The site on this target, a tetratricopeptide repeat protein from Acaryochloridaceae, poses a mixed chemical problem. Its helices and loops present nonpolar side chains, exposed backbone groups and charges of both signs, and a binder has to cover the greasy parts without stranding the polar ones away from water. The binder here is a nanobody (VHH). All structures and binding effects below are predicted by computer, and none has been measured at the bench.

Target sequence: MTEKAILDLLYQQGLELTQAGHYQEALERFRQLTSLNQDDSSGWNGQGTTLAALGNLEEALTAFDHVIRLSPTDRCAWNNRGCVLRGLKRYQEAIQSFDRAIELSPGYEAALENRQDVVDQMK

Starting nanobody: QVQLQESGGGLVQAGGSLRLSCAASGSRRSFNAMGWYRQAPGKQRELVAVINSGGTNYADSVKGRFTISRDNAKNTVYLQMDSLRPEDTAVYYCNAMTLSNGLSMYWGQGTQVTVSS

Numbering is sequential along each chain and follows no antibody scheme. Every change is made in the nanobody, on the best design so far, which I call the template.

### Variant 1: Y106->F

Y106 in CDR3 only grazes target R86, E113 and D117. Removing its hydroxyl has a neutral predicted effect, so the template stays. F106 brushes target D117, and binder M105 loses a backbone hydrogen bond to target R86. The hydroxyl seems to contribute little here.

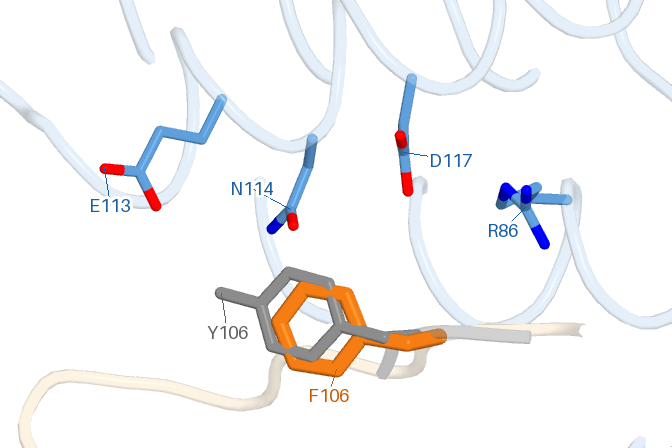
Y106->F, with the old side chain gray, the new one orange, and target R86, E113, N114 and D117 blue. Each close-up shows one of several predicted models, with close polar atoms joined by dashes; only those that persist from model to model count as bonds in the text.

### Variant 2: M105->L

M105 in CDR3 hydrogen bonds to target R86 through its backbone. Leucine makes no real difference to the prediction and is not kept. The bond survives, as one would expect of a main-chain contact. Elsewhere, gains and losses may cancel: binder R29 gains a salt bridge to target E113, for example, while binder W107 comes off target R86.

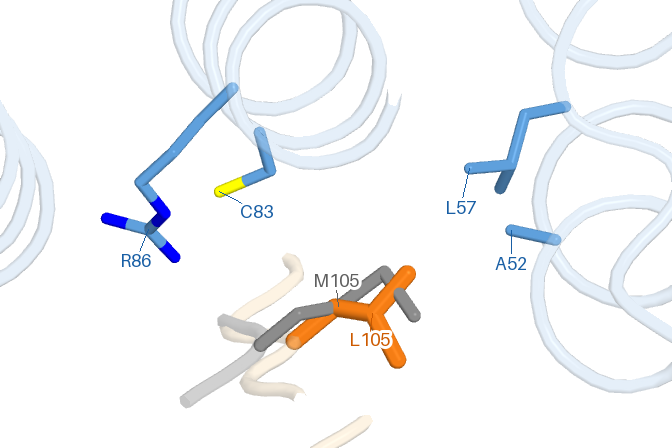
M105->L beside target A52, L57, C83 and R86.

### Variant 3: M97->K

M97 in CDR3 rests against target A53. With lysine, the predicted effect is strongly negative. No reliable binding arrangement emerges, so there are no new contacts to read. A likely reason is the cost of pulling a charged amine out of water to face an alanine methyl group.

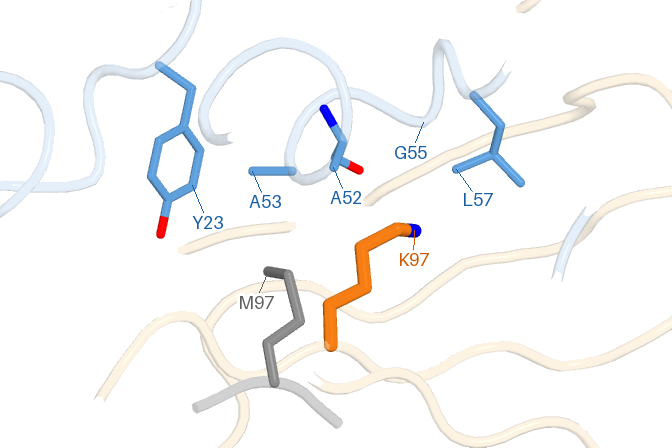
M97->K among target Y23, A52, A53, G55 and L57.

### Variant 4: M105->E

Glutamate replaces the CDR3 methionine whose backbone bonds to target R86. The predicted effect is sharply negative, and the complex cannot be modelled with confidence. Since leucine is tolerated, this side chain probably needs to be nonpolar. A backbone bond to an arginine does not mean that an acidic side chain can reach its charge.

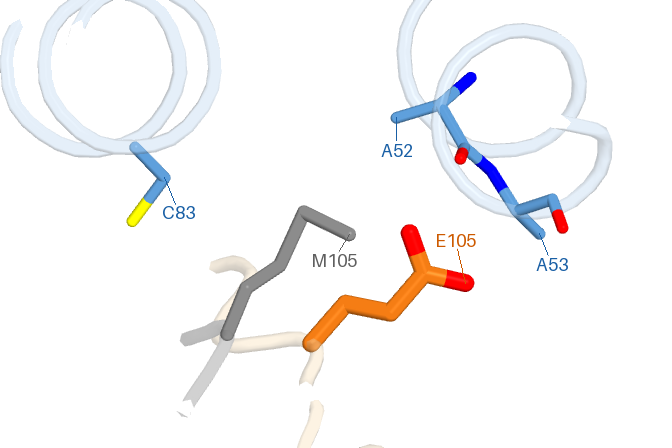
M105->E near target A52, A53 and C83.

### Variant 5: S53->T and G55->I

In CDR2, S53 makes only glancing contact with target Q19, as binder G55 does with target A20. The pair is neutral in the prediction, and neither change is kept. The nanobody shifts, its I55 lies against target Q19 and A20, and its N52 bonds to the Q19 backbone. Binder W107 leaves target R86, so the added contact may be no more than a trade.

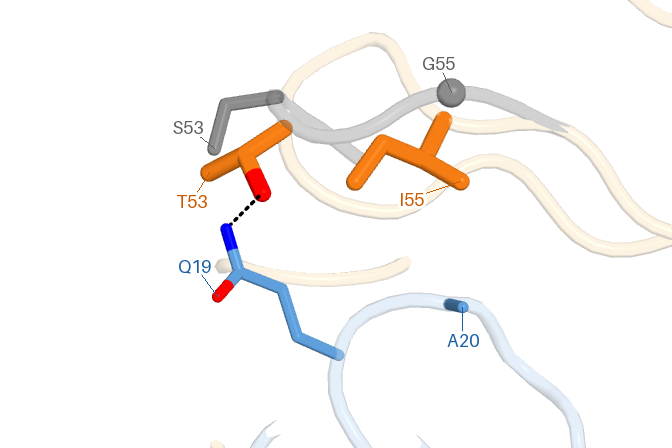
S53->T and G55->I by target Q19 and A20, with the old binder overlaid on the new pose.

### Variant 6: L103->Y

L103 in CDR3 nestles against target F64, N80 and C83, while its backbone bonds to target N79 and N80. Tyrosine has a large negative predicted effect and leaves no trustworthy model of the complex. The pocket is probably too tight for a long, rigid ring with a polar tip.

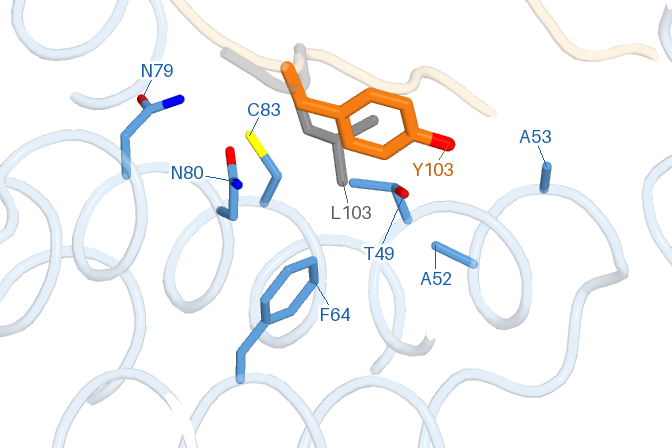
L103->Y among target T49, A52, F64, N79, N80 and C83.

### Variant 7: S104->R

S104 in CDR3 hydrogen bonds to target N114. Here the predicted effect is positive, and R104 joins the template. Arginine gives up that bond and lies against target A110. Its long hydrocarbon stem plausibly covers surface that serine cannot, and its charge may suit the acidic residues on this helix, although this model shows no salt bridge from it.

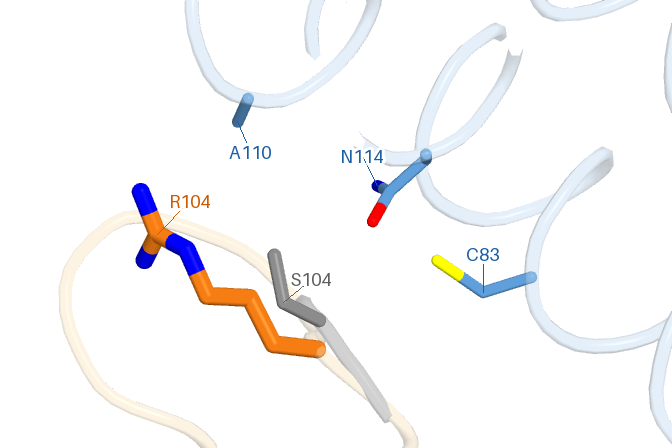
S104->R beside target C83, A110 and N114.

### Variant 8: N57->L

N57 in CDR2 hydrogen bonds to the backbone of target L54. The predicted effect of leucine is negative. It makes nonpolar contact with the same residue but cannot supply the bond, which suggests that satisfying the target backbone matters more here than added grease.

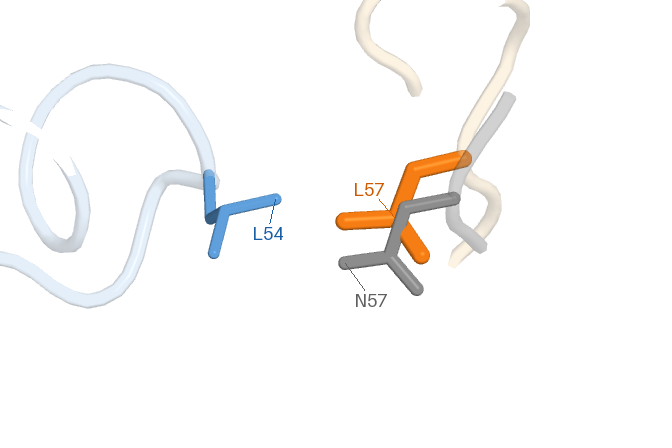
N57->L next to target L54.

### Variant 9: A33->W

A33 in CDR1 hardly reaches target A53. Tryptophan comes out negative in the prediction. Its ring both presses against target Y23 and hydrogen bonds to it, so the local contacts do not explain the loss. The bulk may disturb how the nanobody sits, since binder R45 now approaches the like charge of target R86.

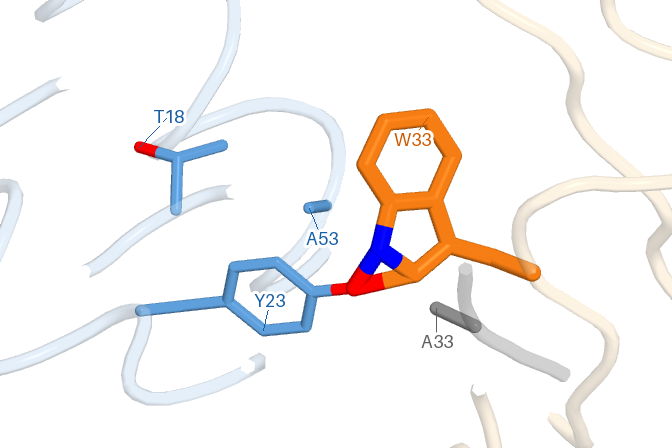
A33->W with target T18, Y23 and A53.

### Variant 10: M97->Y

In the current template, M97 of CDR3 covers target A52 and A53. The predicted effect of tyrosine is strongly negative. It keeps contact with A53, drops A52, and both touches and hydrogen bonds to target Y23. Taken with the lysine result, this suggests that the alanine patch prefers a flexible, nonpolar partner.

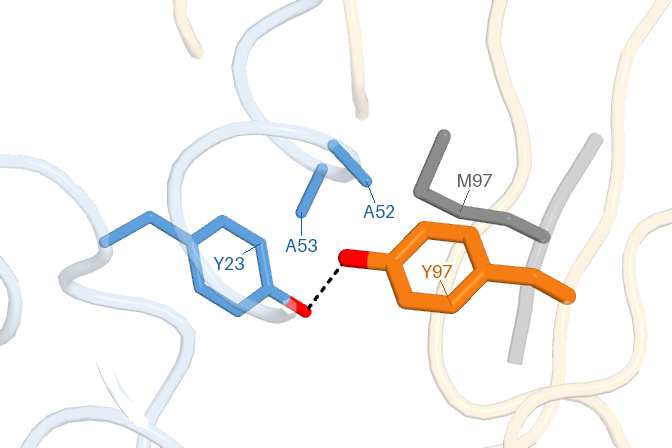
M97->Y beside target Y23, A52 and A53.

### Variant 11: A33->E and S53->H

A33 in CDR1 skims target A53, and S53 in CDR2 now bonds to the backbone of target A20. Together the changes have a heavily negative predicted effect. E33 scarcely meets target Y23, H53 finds no lasting partner, and binder Q39 loses its bond to target K89. New polar contacts elsewhere do not compensate. An unpaired charge or the lost serine bond could be responsible, but the pair cannot tell us which.

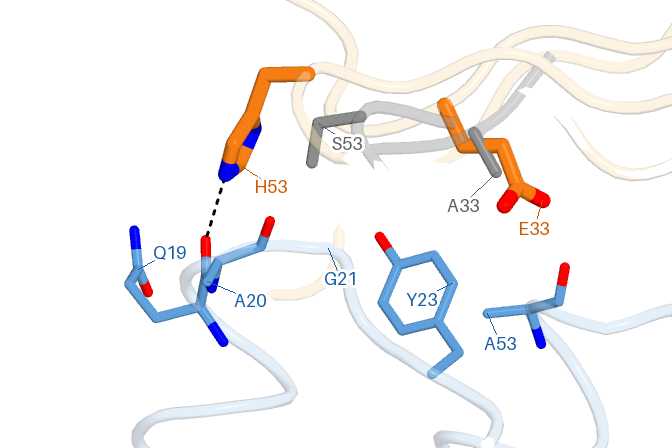
A33->E and S53->H with target Q19, A20, G21, Y23 and A53.

### Variant 12: G102->H and R104->I

Both positions are in CDR3, where G102 lightly touches target N80 and R104 lies on target A110. The predicted effect is very negative. H102 meets target C76 and Y108, and I104 retains the A110 contact, while packing elsewhere is reshuffled. Losing glycine's backbone freedom, arginine's charge, or both could account for the drop.

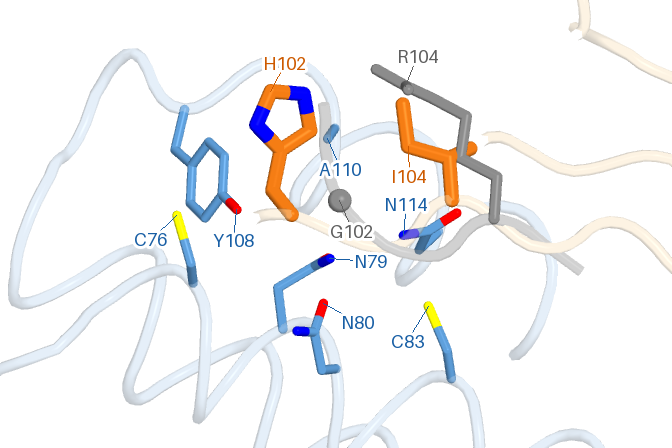
G102->H and R104->I among target C76, N80, Y108, A110 and N114.

### Variant 13: N52->T

N52 in CDR2 leans on target Y23. Threonine gives a positive predicted effect and is carried forward. It keeps that contact and adds a hydrogen bond to the backbone of target G21, while binder L99 gains contact with target T49. A compact side chain with both a methyl and a hydroxyl seems well matched to a loop offering a ring and exposed backbone.

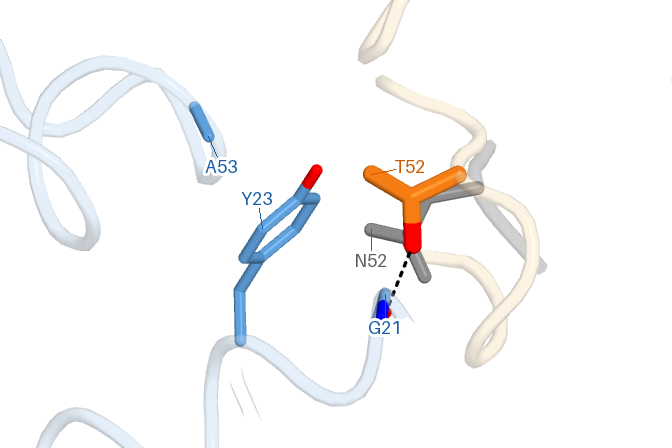
N52->T beside target G21, Y23 and A53.

### Variant 14: V50->A

V50 in CDR2 sits against target L54. When it is trimmed to alanine, the predicted effect is negative. A50 only just reaches target A53 and L54, so removing two methyl groups probably leaves a gap in the nonpolar packing.

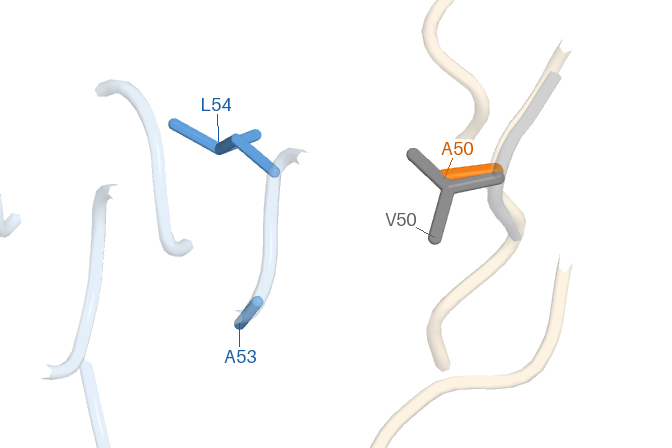
V50->A facing target A53 and L54.

### Variant 15: L99->I and N101->D

In CDR3, L99 contacts target Y23 and T49, and the backbone of N101 bonds to target Y108. The predicted effect is positive, and both changes enter the template. Those contacts all persist, and D101 adds a salt bridge to target R75. Gaining a charge pair with almost no change in shape is the obvious explanation, but neither change is tested alone, so isoleucine may contribute too.

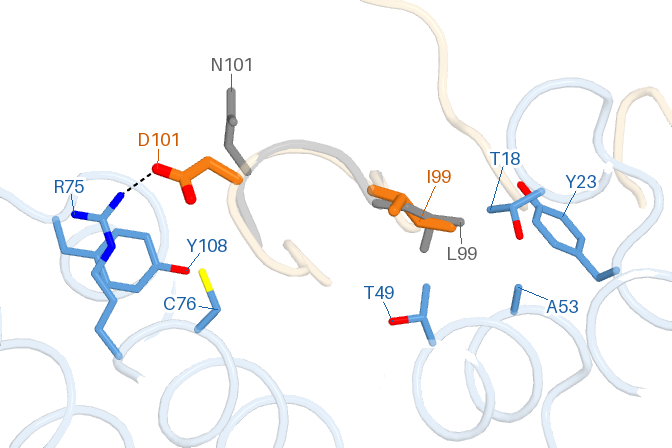
L99->I and N101->D with target Y23, T49, R75 and Y108.

### Variant 16: G102->Y and Y106->L

G102 in CDR3 lies just within reach of target C76, N79, N80 and Y108, while binder Y106 now touches and hydrogen bonds to target E113. This pair's predicted effect is strongly negative. Y102 lands on target A110, L106 loses E113, and the nanobody shifts, taking its Q39 off target K89. Both variants that replace this glycine fare badly, which hints at a tight turn, though each carries a second change.

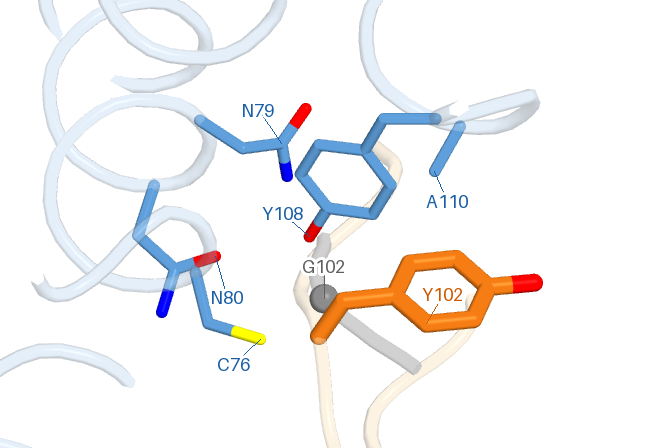
G102->Y among target C76, N79, N80, Y108 and A110.

### Variant 17: L103->I and Y106->S

L103 of CDR3 occupies the pocket at target F64, N80 and C83, and binder Y106 engages target E113. The predicted effect is neutral, leaving the template as it is. I103 reproduces leucine's packing and backbone bonds, so the pocket appears to accept either isomer. S106 has no stable contact, but binder R28 picks up a salt bridge to target E113, which may offset the missing tyrosine.

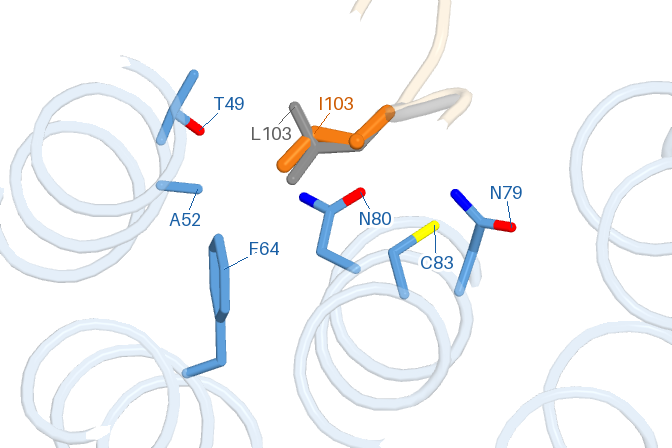
L103->I among target T49, A52, F64, N79, N80 and C83.

### Variant 18: R104->V

In this template, R104 of CDR3 both covers target A110 and forms a salt bridge with target E113. Valine produces a large negative predicted effect. It still touches A110, but the bridge is gone and the nanobody moves, losing framework contacts with target G55, L57 and K89. Nonpolar contact alone apparently cannot replace arginine's reach and charge.

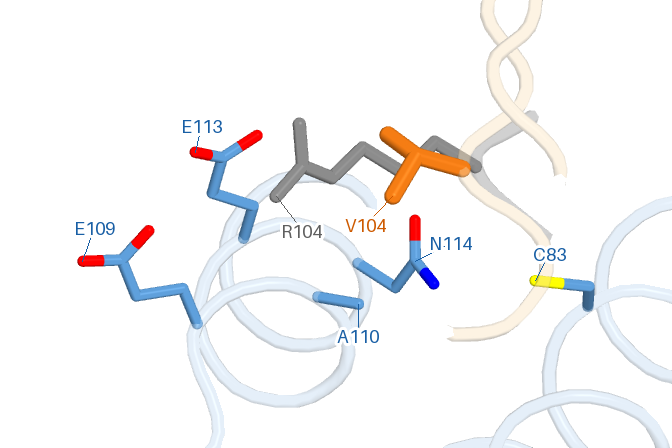
R104->V near target C83, E109, A110, E113 and N114.

### Variant 19: M97->Q and D101->P

Within CDR3, M97 covers target A52 and A53, while D101 pairs with target R75 and bonds through its backbone to target Y108. The predicted effect is severely negative. Q97 trades packing for a bond to the A52 backbone, P101 holds no consistent contact, and binder L103 comes away from target F64. Either a polar amide on the alanine patch or an uncharged proline that constrains the loop could be to blame.

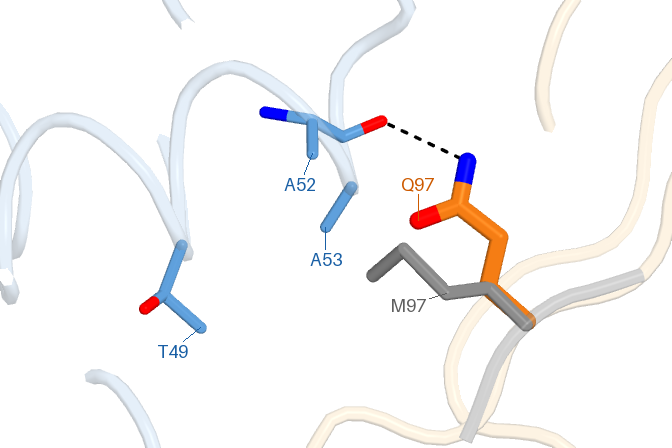
M97->Q beside target T49, A52 and A53.

### The best design and what the target wants

The best design is variant 15, which carries N52->T, L99->I, N101->D and S104->R. Their combined predicted effect relative to the start is strongly positive, and the interface is modelled with confidence.

Final nanobody: QVQLQESGGGLVQAGGSLRLSCAASGSRRSFNAMGWYRQAPGKQRELVAVITSGGTNYADSVKGRFTISRDNAKNTVYLQMDSLRPEDTAVYYCNAMTISDGLRMYWGQGTQVTVSS

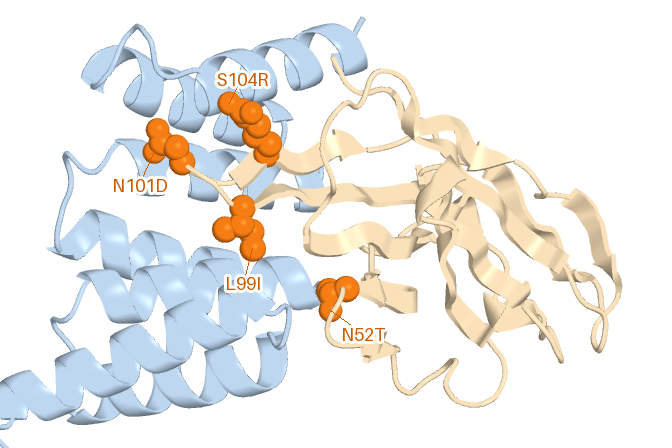
The whole final complex, with the target pale blue, the binder pale orange and the side chains that differ from the start as orange spheres.

The predictions favor a nonpolar, aliphatic core on the binder. That means methionine at 97 over target A52 and A53, leucine or isoleucine at 103 by target F64 and C83, and methionine or leucine at 105. Binder V50 covers target L54, and binder I99 meets target Y23 and T49.

Around that core, they favor charges with a specific partner: binder D101 for target R75, and binder R104 for target E113. In CDR2, the small polar T52, S53 and N57 satisfy the target backbone at G21, A20 and L54. The framework takes part too, with Y37, L47 and W107 supplying packing and Q39 and Y93 bonding to target K89. Binder position 106 looks comparatively forgiving.

The predictions argue against lysine or tyrosine at binder position 97, glutamate at 105, and large rings at 33 or 103. They also disfavor shrinking V50, or exchanging N57 or R104 for a purely nonpolar residue. Binder G102 is probably best left alone, though that evidence comes only from paired changes.